# Side-chain fit at a nanobody interface with TusB

A binder covering an exposed helix has to bury its nonpolar side chains while accommodating the polar and charged groups around them. This was the problem posed by protein TusB from Alteromonadaceae, at a site formed by a helix and neighbouring strands and loops. All structures and binding effects were predicted by computation, and experiments might show otherwise.

Target sequence: MILHKLSHSPYSQKNFVSLLTRITDKDGILLTQDATYALSSTEYCQLLLKQTVNVYALEPDTIARGIQPVMSEIQLVDYAEFVTLALKYNNVISW

Starting nanobody (VHH): QVQLQESGGGLVQAGGSLRLSCAASGGTFSIDVMGWFRQAPGKEREFVAASNLSTGSTYYADSVRGRFTISRDNAKNTVYLEMNSLKPEDTAVYYCAAPRVYYDGDDLNVTIDFWGQGTQVTVSS

Computed backbone of the complex, before any changes:
Amino acid sequence: MILHKLSHSPYSQKNFVSLLTRITDKDGILLTQDATYALSSTEYCQLLLKQTVNVYALEPDTIARGIQPVMSEIQLVDYAEFVTLALKYNNVISW
Amino acid sequence: QVQLQESGGGLVQAGGSLRLSCAASGGTFSIDVMGWFRQAPGKEREFVAASNLSTGSTYYADSVRGRFTISRDNAKNTVYLEMNSLKPEDTAVYYCAAPRVYYDGDDLNVTIDFWGQGTQVTVSS
């Protein structure tokens, strides 16, 4: 099981959709930094949730950007919860 | 440097119970998250349970939910794994683990850098 940590805006990453196809339904996705801008787009949120139900976003990064998430299926997590996810998945890959 | 030491492993009959302990030591150290992993012969290491002191939350792999309980004694810097209703498929080396949190530039990273030596649990049928 892999936790995929995304840190770049989906609007600036040309291969975003093709990279998502590598994520299995047992993996997790964690949106951090500029990747949290995906939270304001129904289209991007649906693409993420199509790969796995285990979609998370770092709450401090979301608040810092003034983002209002459009879908409740994506769980907001704080720093301590991120650390716990890292143990749960035991393998974190940064994009 | 943080050191983790497991104890409490051994041989037990199916349906039995064991309590594993993991003592943390080394320098000044406060770990809010600690967990247990296991590795059976010829298999990949898998997550078992984690405890998050900051939130009070506990997390379990599906294969152990309802049978295993993780707990902590913060005064002793010790995490426990109480294993009940043990099955032969629970036979493995059990490892205590703790994360390292660091920044790479502005990017927050977590790696599981601190591992105990492991303690053998064997469940006979």

Numbering ran sequentially along each chain rather than by an antibody scheme. The starting nanobody served as the first working design, and contacted the target helix from Tyr79 to Lys88 with all three binding loops (CDR1 to CDR3) and two framework phenylalanines.

## V33D + Y59W + P99L

Binder Val33 touched target Val83, Thr84 and Leu87, while Tyr59 met target Thr84 and Pro99 met target Val83 and Leu87. The predicted effect was negative. No reliable complex emerged; buried charge or added bulk may have been responsible.

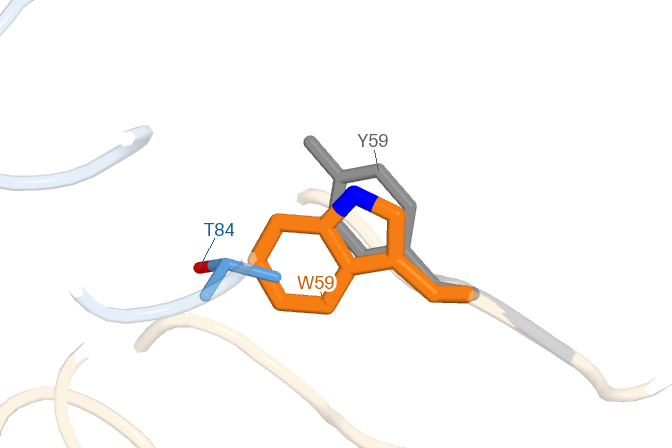
Y59W near target Thr84, overlaid on the earlier pose, with the old side chain gray, the new one orange and target residues blue. Each close-up shows one of several predicted models, with close polar atoms joined by dashes; the discussion ignores those that don't recur across predictions.

## P99Q + D107E + V110A

In CDR3, Pro99 and Val110 together covered target Phe82, Val83, Ala86 and Leu87, and Asp107 formed a salt bridge with target Lys5. This variant was expected to reduce affinity. Its pose was uncertain, though lost nonpolar packing was a plausible cause.

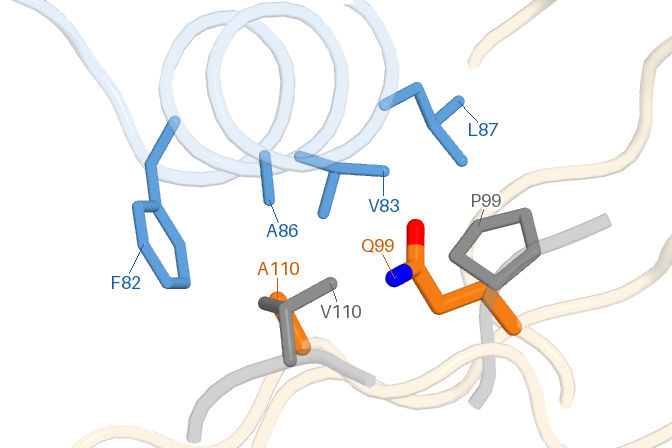
V110A and P99Q beside target Phe82, Val83, Ala86 and Leu87.

## A50K

Ala50 in CDR2 only grazed target Thr84 and Leu87. Lysine was expected to reduce affinity. It could not be placed reliably, perhaps because a long, charged chain fitted poorly against the helix.

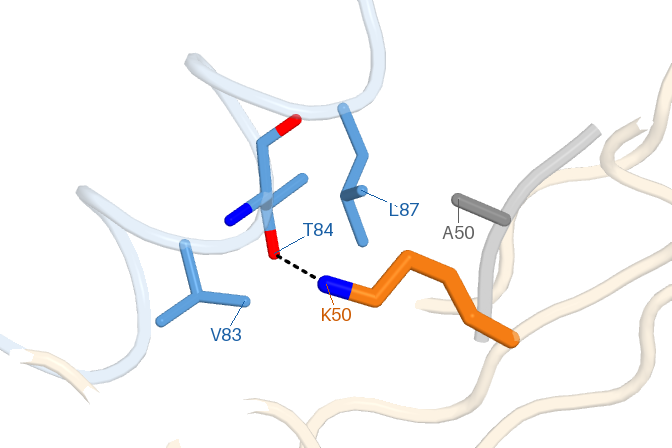
A50K near target Val83, Thr84 and Leu87.

## V33M + L108Q + I112W

Binder Val33 lay on the helix and Ile112 on target Leu87 and Asn90. Binder Leu108 contacted target Tyr79 and Phe82, with a backbone hydrogen bond to target Lys5. The predicted effect was negative, and the binding mode was unresolved. Crowding, or an amide against aromatic rings, could have contributed.

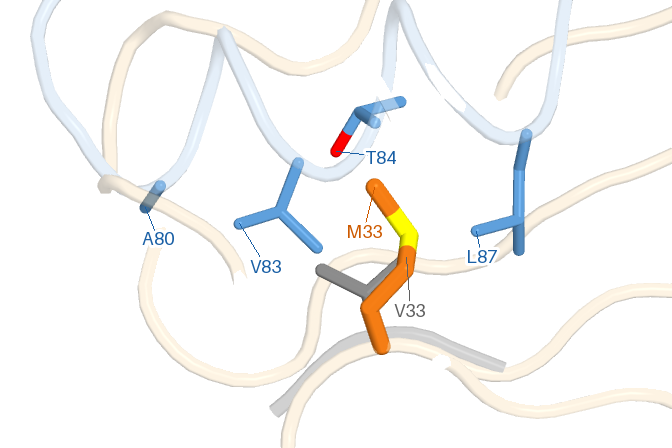
V33M overlaid on the earlier pose, with target Ala80, Val83, Thr84 and Leu87.

## N52K + P99K + N109D

Binder Asn52 hydrogen-bonded to target Thr84 and the Ala80 backbone, Pro99 covered target Val83 and Leu87, and Asn109 brushed target Lys5 and Ser94. Affinity was expected to fall. Without a dependable pose, charge beside the nonpolar helix face was only a possible explanation.

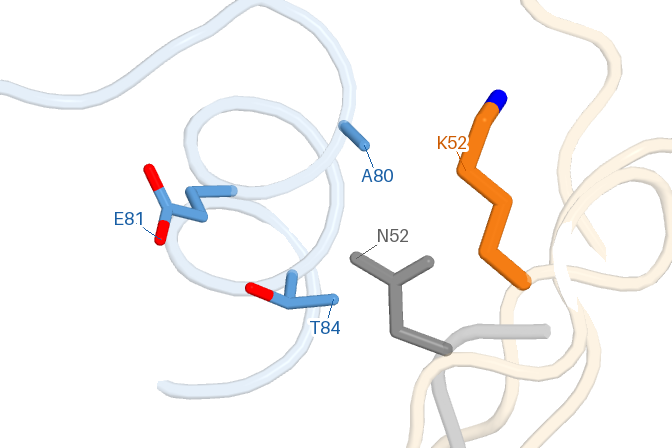
N52K near target Ala80, Glu81 and Thr84.

## D32L

Asp32 in CDR1 had no consistent target contact. Leucine was expected to enhance affinity, and this variant became the working design. Leu32 packed against target Ala80, probably extending the buried nonpolar surface. Elsewhere, binder Val101 gained contact with target Phe82, while some packing at the helix's far end was lost.

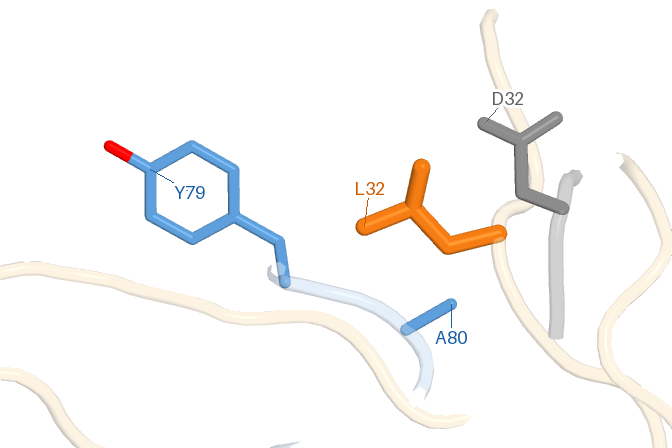
D32L beside target Tyr79 and Ala80, with the old binder overlaid on the new pose.

## L32D + L108I + D113H

Binder Leu32 touched target Ala80, Leu108 touched target Leu58, Tyr79 and Phe82, and Asp113 had no regular partner. The predicted effect was negative. No trustworthy pose resulted, but reversing the previous gain at position 32 was a likely contributor.

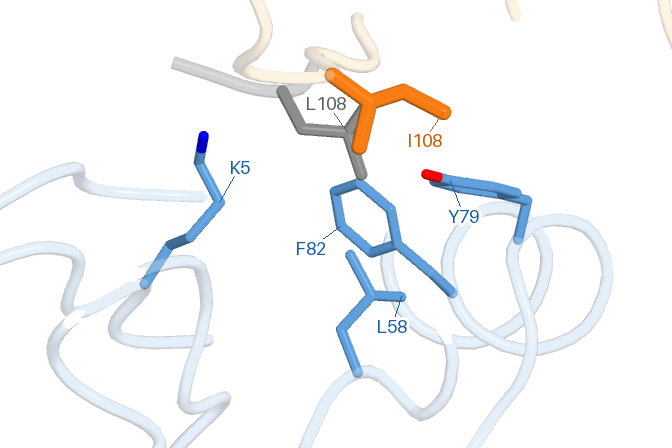
L108I among target Lys5, Leu58, Tyr79 and Phe82.

## L108I

Binder Leu108, which lay against target Leu58, Tyr79 and Phe82, was now replaced alone. The substitution was expected to enhance affinity and was carried forward. Ile108 kept the same partners and the backbone bond to target Lys5, so the contacts did not explain the gain. The result pointed to the other substitutions as the previous variant's liability.

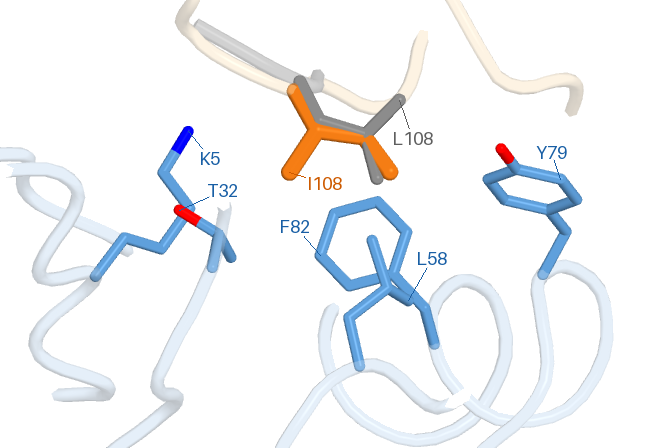
L108I with target Lys5, Thr32, Leu58, Tyr79 and Phe82.

## V33A + S57H + P99G

Binder Val33 contacted target Ala80, Val83 and Thr84, Pro99 contacted target Val83 and Leu87, and Ser57 had no stable contact. The predicted effect was positive, and all three substitutions entered the working design. Ala33 retained target Val83 and Thr84, Gly99 barely reached the helix, and His57 packed against and hydrogen-bonded to target Glu81. Smaller side chains may have let the helix settle closer, as binder Leu32 now reached target Val83, but no substitution was isolated.

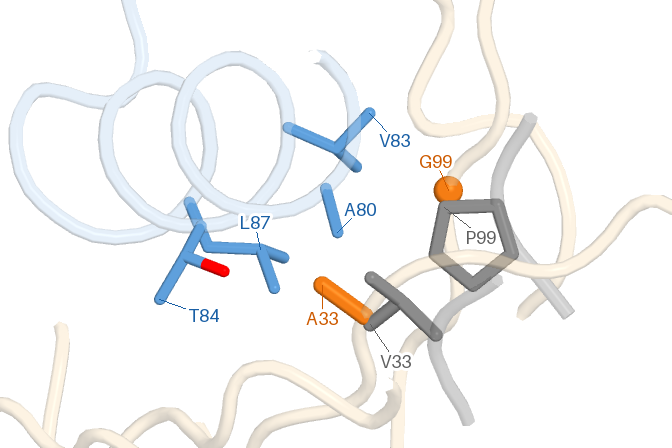
V33A and P99G facing target Ala80, Val83, Thr84 and Leu87.

## A33Q

Binder Ala33 rested on target Val83 and Thr84. Glutamine was expected to reduce affinity sharply. It reached target Ala80 and Val83, but binder Leu32 lost its contacts with target Tyr79, Ala80 and Val83, suggesting that the longer chain displaced its neighbour.

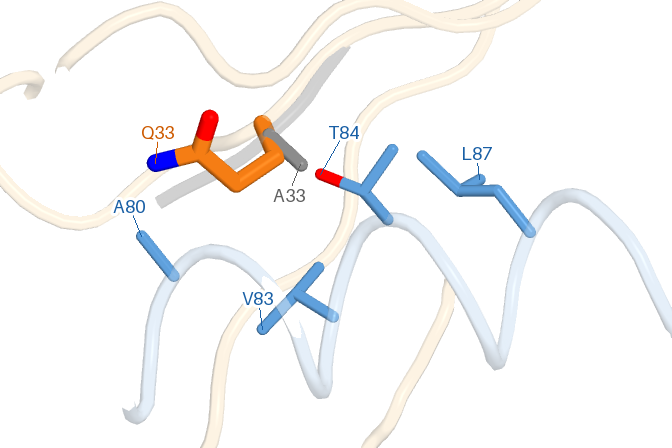
A33Q beside target Ala80, Val83, Thr84 and Leu87.

## G99Y

Binder Gly99 made only slight contact with target Val83. With tyrosine, the predicted effect was strongly negative. No credible complex was obtained, probably because the ring needed more room than the helix allowed.

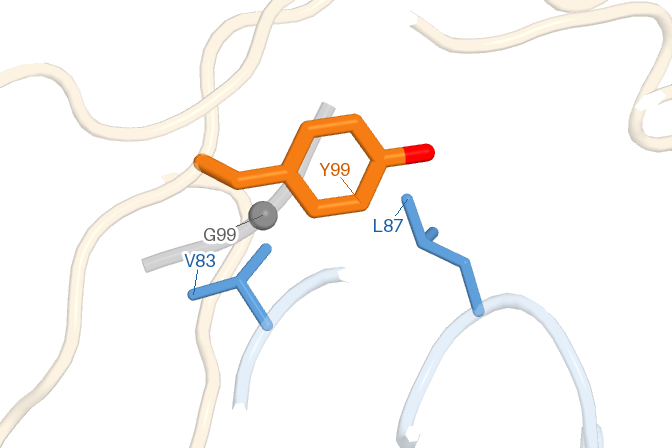
G99Y near target Val83 and Leu87.

## L32D + H57S + I108G

Binder Leu32 covered target Tyr79, Ala80 and Val83, His57 bonded to target Glu81, and Ile108 packed against target Tyr79. A large reduction in affinity was expected. The pose was indeterminate, plausibly because two nonpolar anchors were removed together.

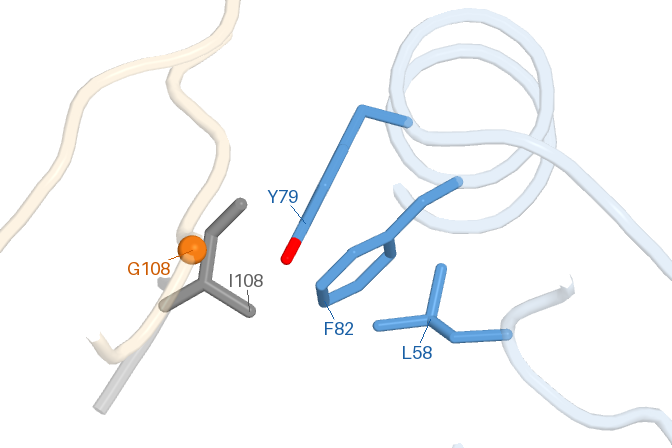
I108G near target Leu58, Tyr79 and Phe82.

## N52P + Y103R + T111E

Binder Asn52 touched target Ala80 and Thr84 and hydrogen-bonded to target Glu81. Binder Tyr103 bonded to target Tyr79, and Thr111 had no lasting contact. The combination was expected to enhance affinity and became the working design. Pro52 preserved the packing, Arg103 only skimmed target Tyr79, and Glu111 remained unengaged. Binder Asp107 gained a hydrogen bond to target Gln33, but those to target Glu81 were lost. Proline may have stiffened CDR2; the contacts offered no clear explanation.

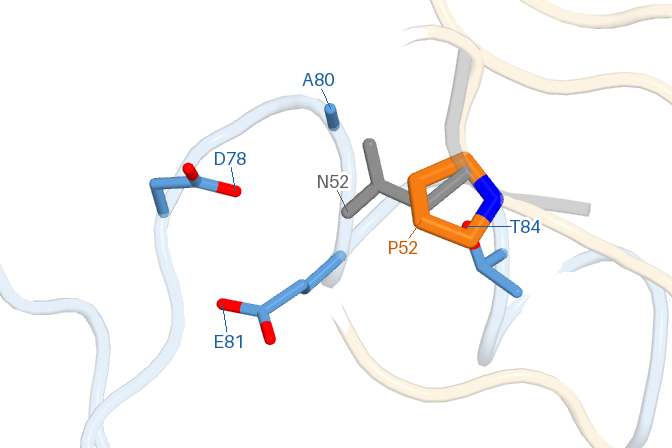
N52P with target Asp78, Ala80, Glu81 and Thr84.

## G35N

Gly35 in CDR1 scarcely touched target Leu87. The predicted effect of asparagine was strongly negative. It hydrogen-bonded to target Thr84 and packed against Leu87, but the pose shifted and binder Leu32 lost its packing. The new contacts apparently did not compensate.

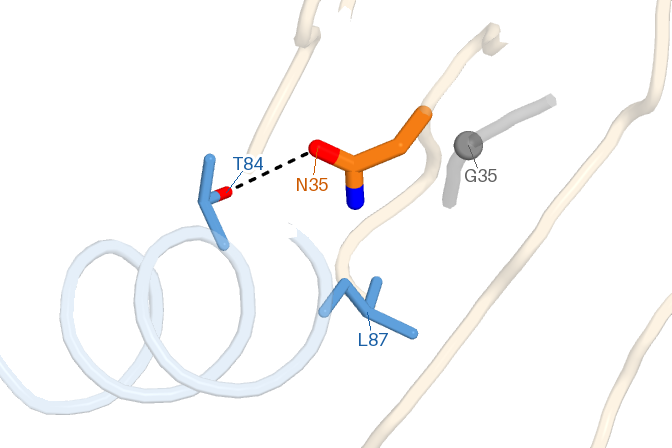
G35N beside target Thr84 and Leu87.

## L32D + H57S + I108Y

Binder Leu32 covered target Tyr79, Ala80 and Val83, Ile108 met target Tyr79 and Phe82, and His57 grazed target Gln75, Glu81 and Thr84. This variant was expected to reduce affinity substantially. Ser57 and Tyr108 formed hydrogen bonds to target Glu81 and Tyr79, respectively. However, Asp32 no longer packed on target Tyr79, nor Tyr108 on target Phe82, and these losses probably outweighed the new bonds.

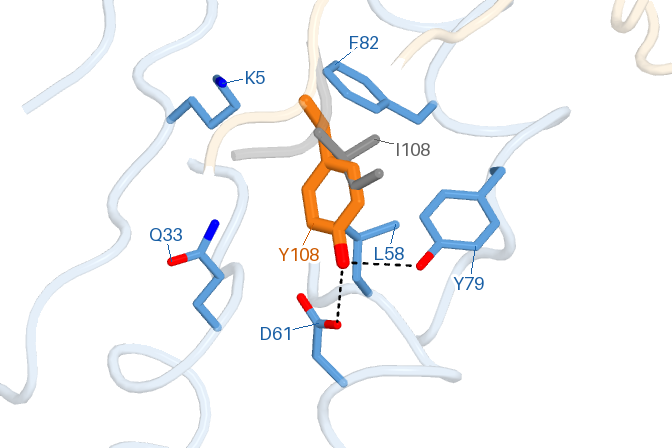
I108Y among target Lys5, Gln33, Leu58, Asp61, Tyr79 and Phe82.

## G56Y + H57E + I108E

Binder Gly56 and His57 lay loosely by target Glu81, and Ile108 packed against target Tyr79 and Phe82. The predicted effect was markedly negative. Tyr56 found no steady partner, while Glu57 approached target Glu81 and Glu108 approached target Asp61, making charge repulsion a likely cause.

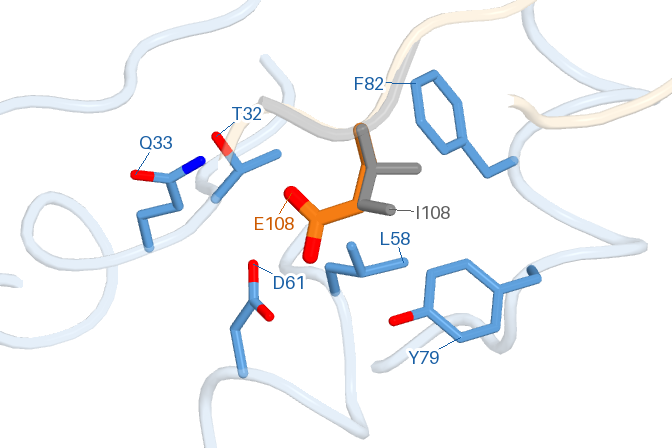
I108E with target Thr32, Gln33, Leu58, Asp61, Tyr79 and Phe82.

## L32E + G56P + I112S

Binder Leu32 contacted target Tyr79, Ala80 and Val83, Gly56 brushed target Glu81, and Ile112 covered target Ala86 and Leu87. Affinity was expected to drop steeply. Glu32 lost target Tyr79, Pro56 made no consistent contact, and Ser112 hardly reached target Leu87. Nonpolar packing thus seemed weakened at both ends of the helix.

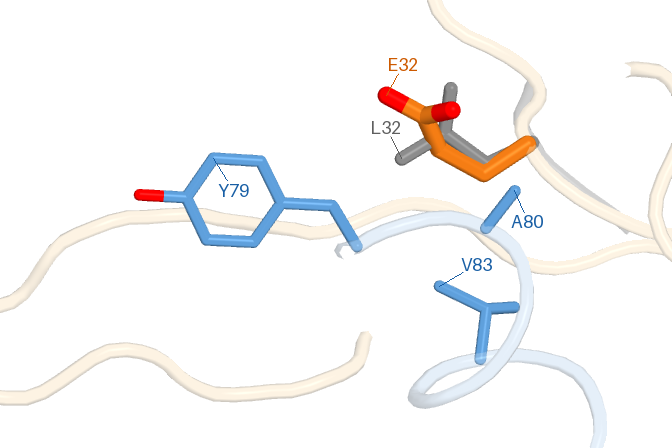
L32E beside target Tyr79, Ala80 and Val83.

## R100A + V101T + I108Y

Binder Arg100 grazed target Val83, Val101 packed against target Tyr79, and Ile108 against target Tyr79 and Phe82. The predicted effect was negative and large. Ala100 and Thr101 made only marginal contacts, and Tyr108 again lost target Phe82, suggesting poorer coverage of the aromatic pair.

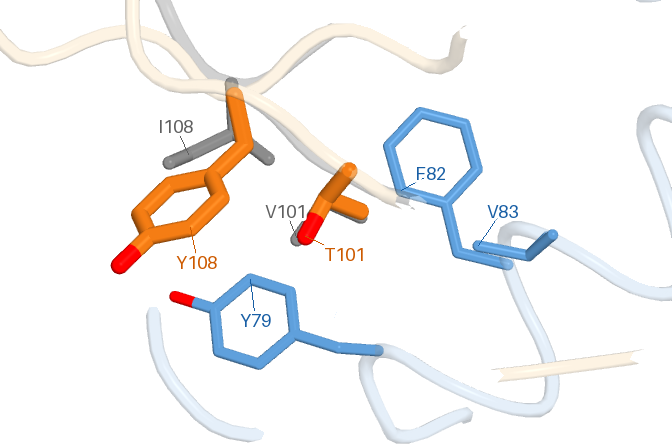
I108Y and V101T near target Tyr79, Phe82 and Val83.

## The resulting design

The best design carried D32L + V33A + N52P + S57H + P99G + Y103R + L108I + T111E. It was expected to enhance affinity greatly over the starting nanobody, and its interface was predicted with confidence.

Final sequence: QVQLQESGGGLVQAGGSLRLSCAASGGTFSILAMGWFRQAPGKEREFVAASPLSTGHTYYADSVRGRFTISRDNAKNTVYLEMNSLKPEDTAVYYCAAGRVYRDGDDINVEIDFWGQGTQVTVSS

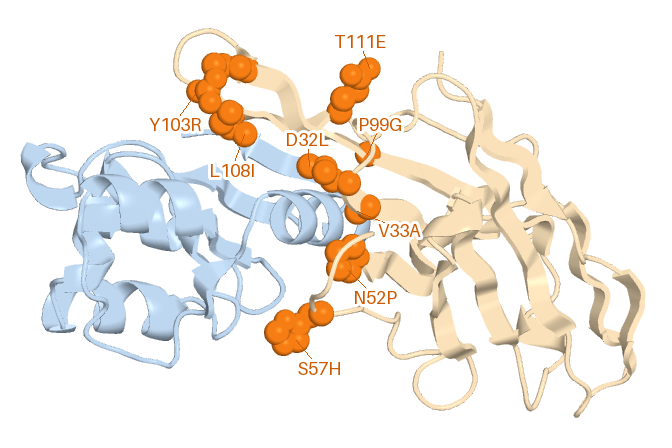
The final complex, with the target pale blue, the binder pale orange and side chains that differ from the start as orange spheres.

## What the predictions favored

The predictions favored aliphatic coverage of the target helix. Binder Leu32 covered target Tyr79, Ala80 and Val83, and Ile108 met target Tyr79 and Phe82; each was supported by a single substitution. Binder Val101, Val110 and Ile112 extended this surface, with Phe37 and Phe47 against target Leu87 and Pro52 and Tyr59 against target Thr84. At the edge, binder residues 106 to 109 hydrogen-bonded to target Lys5 and Gln33, partly through the backbone.

Small residues were preferred facing the helix: alanine at binder positions 33 and 50, and glycine at 35 and 99. The predictions argued against bulk there, even when it added a hydrogen bond. On evidence largely from combined substitutions, they also disfavored acidic residues at binder positions 32, 57 and 108, and trading nonpolar packing for polar contacts.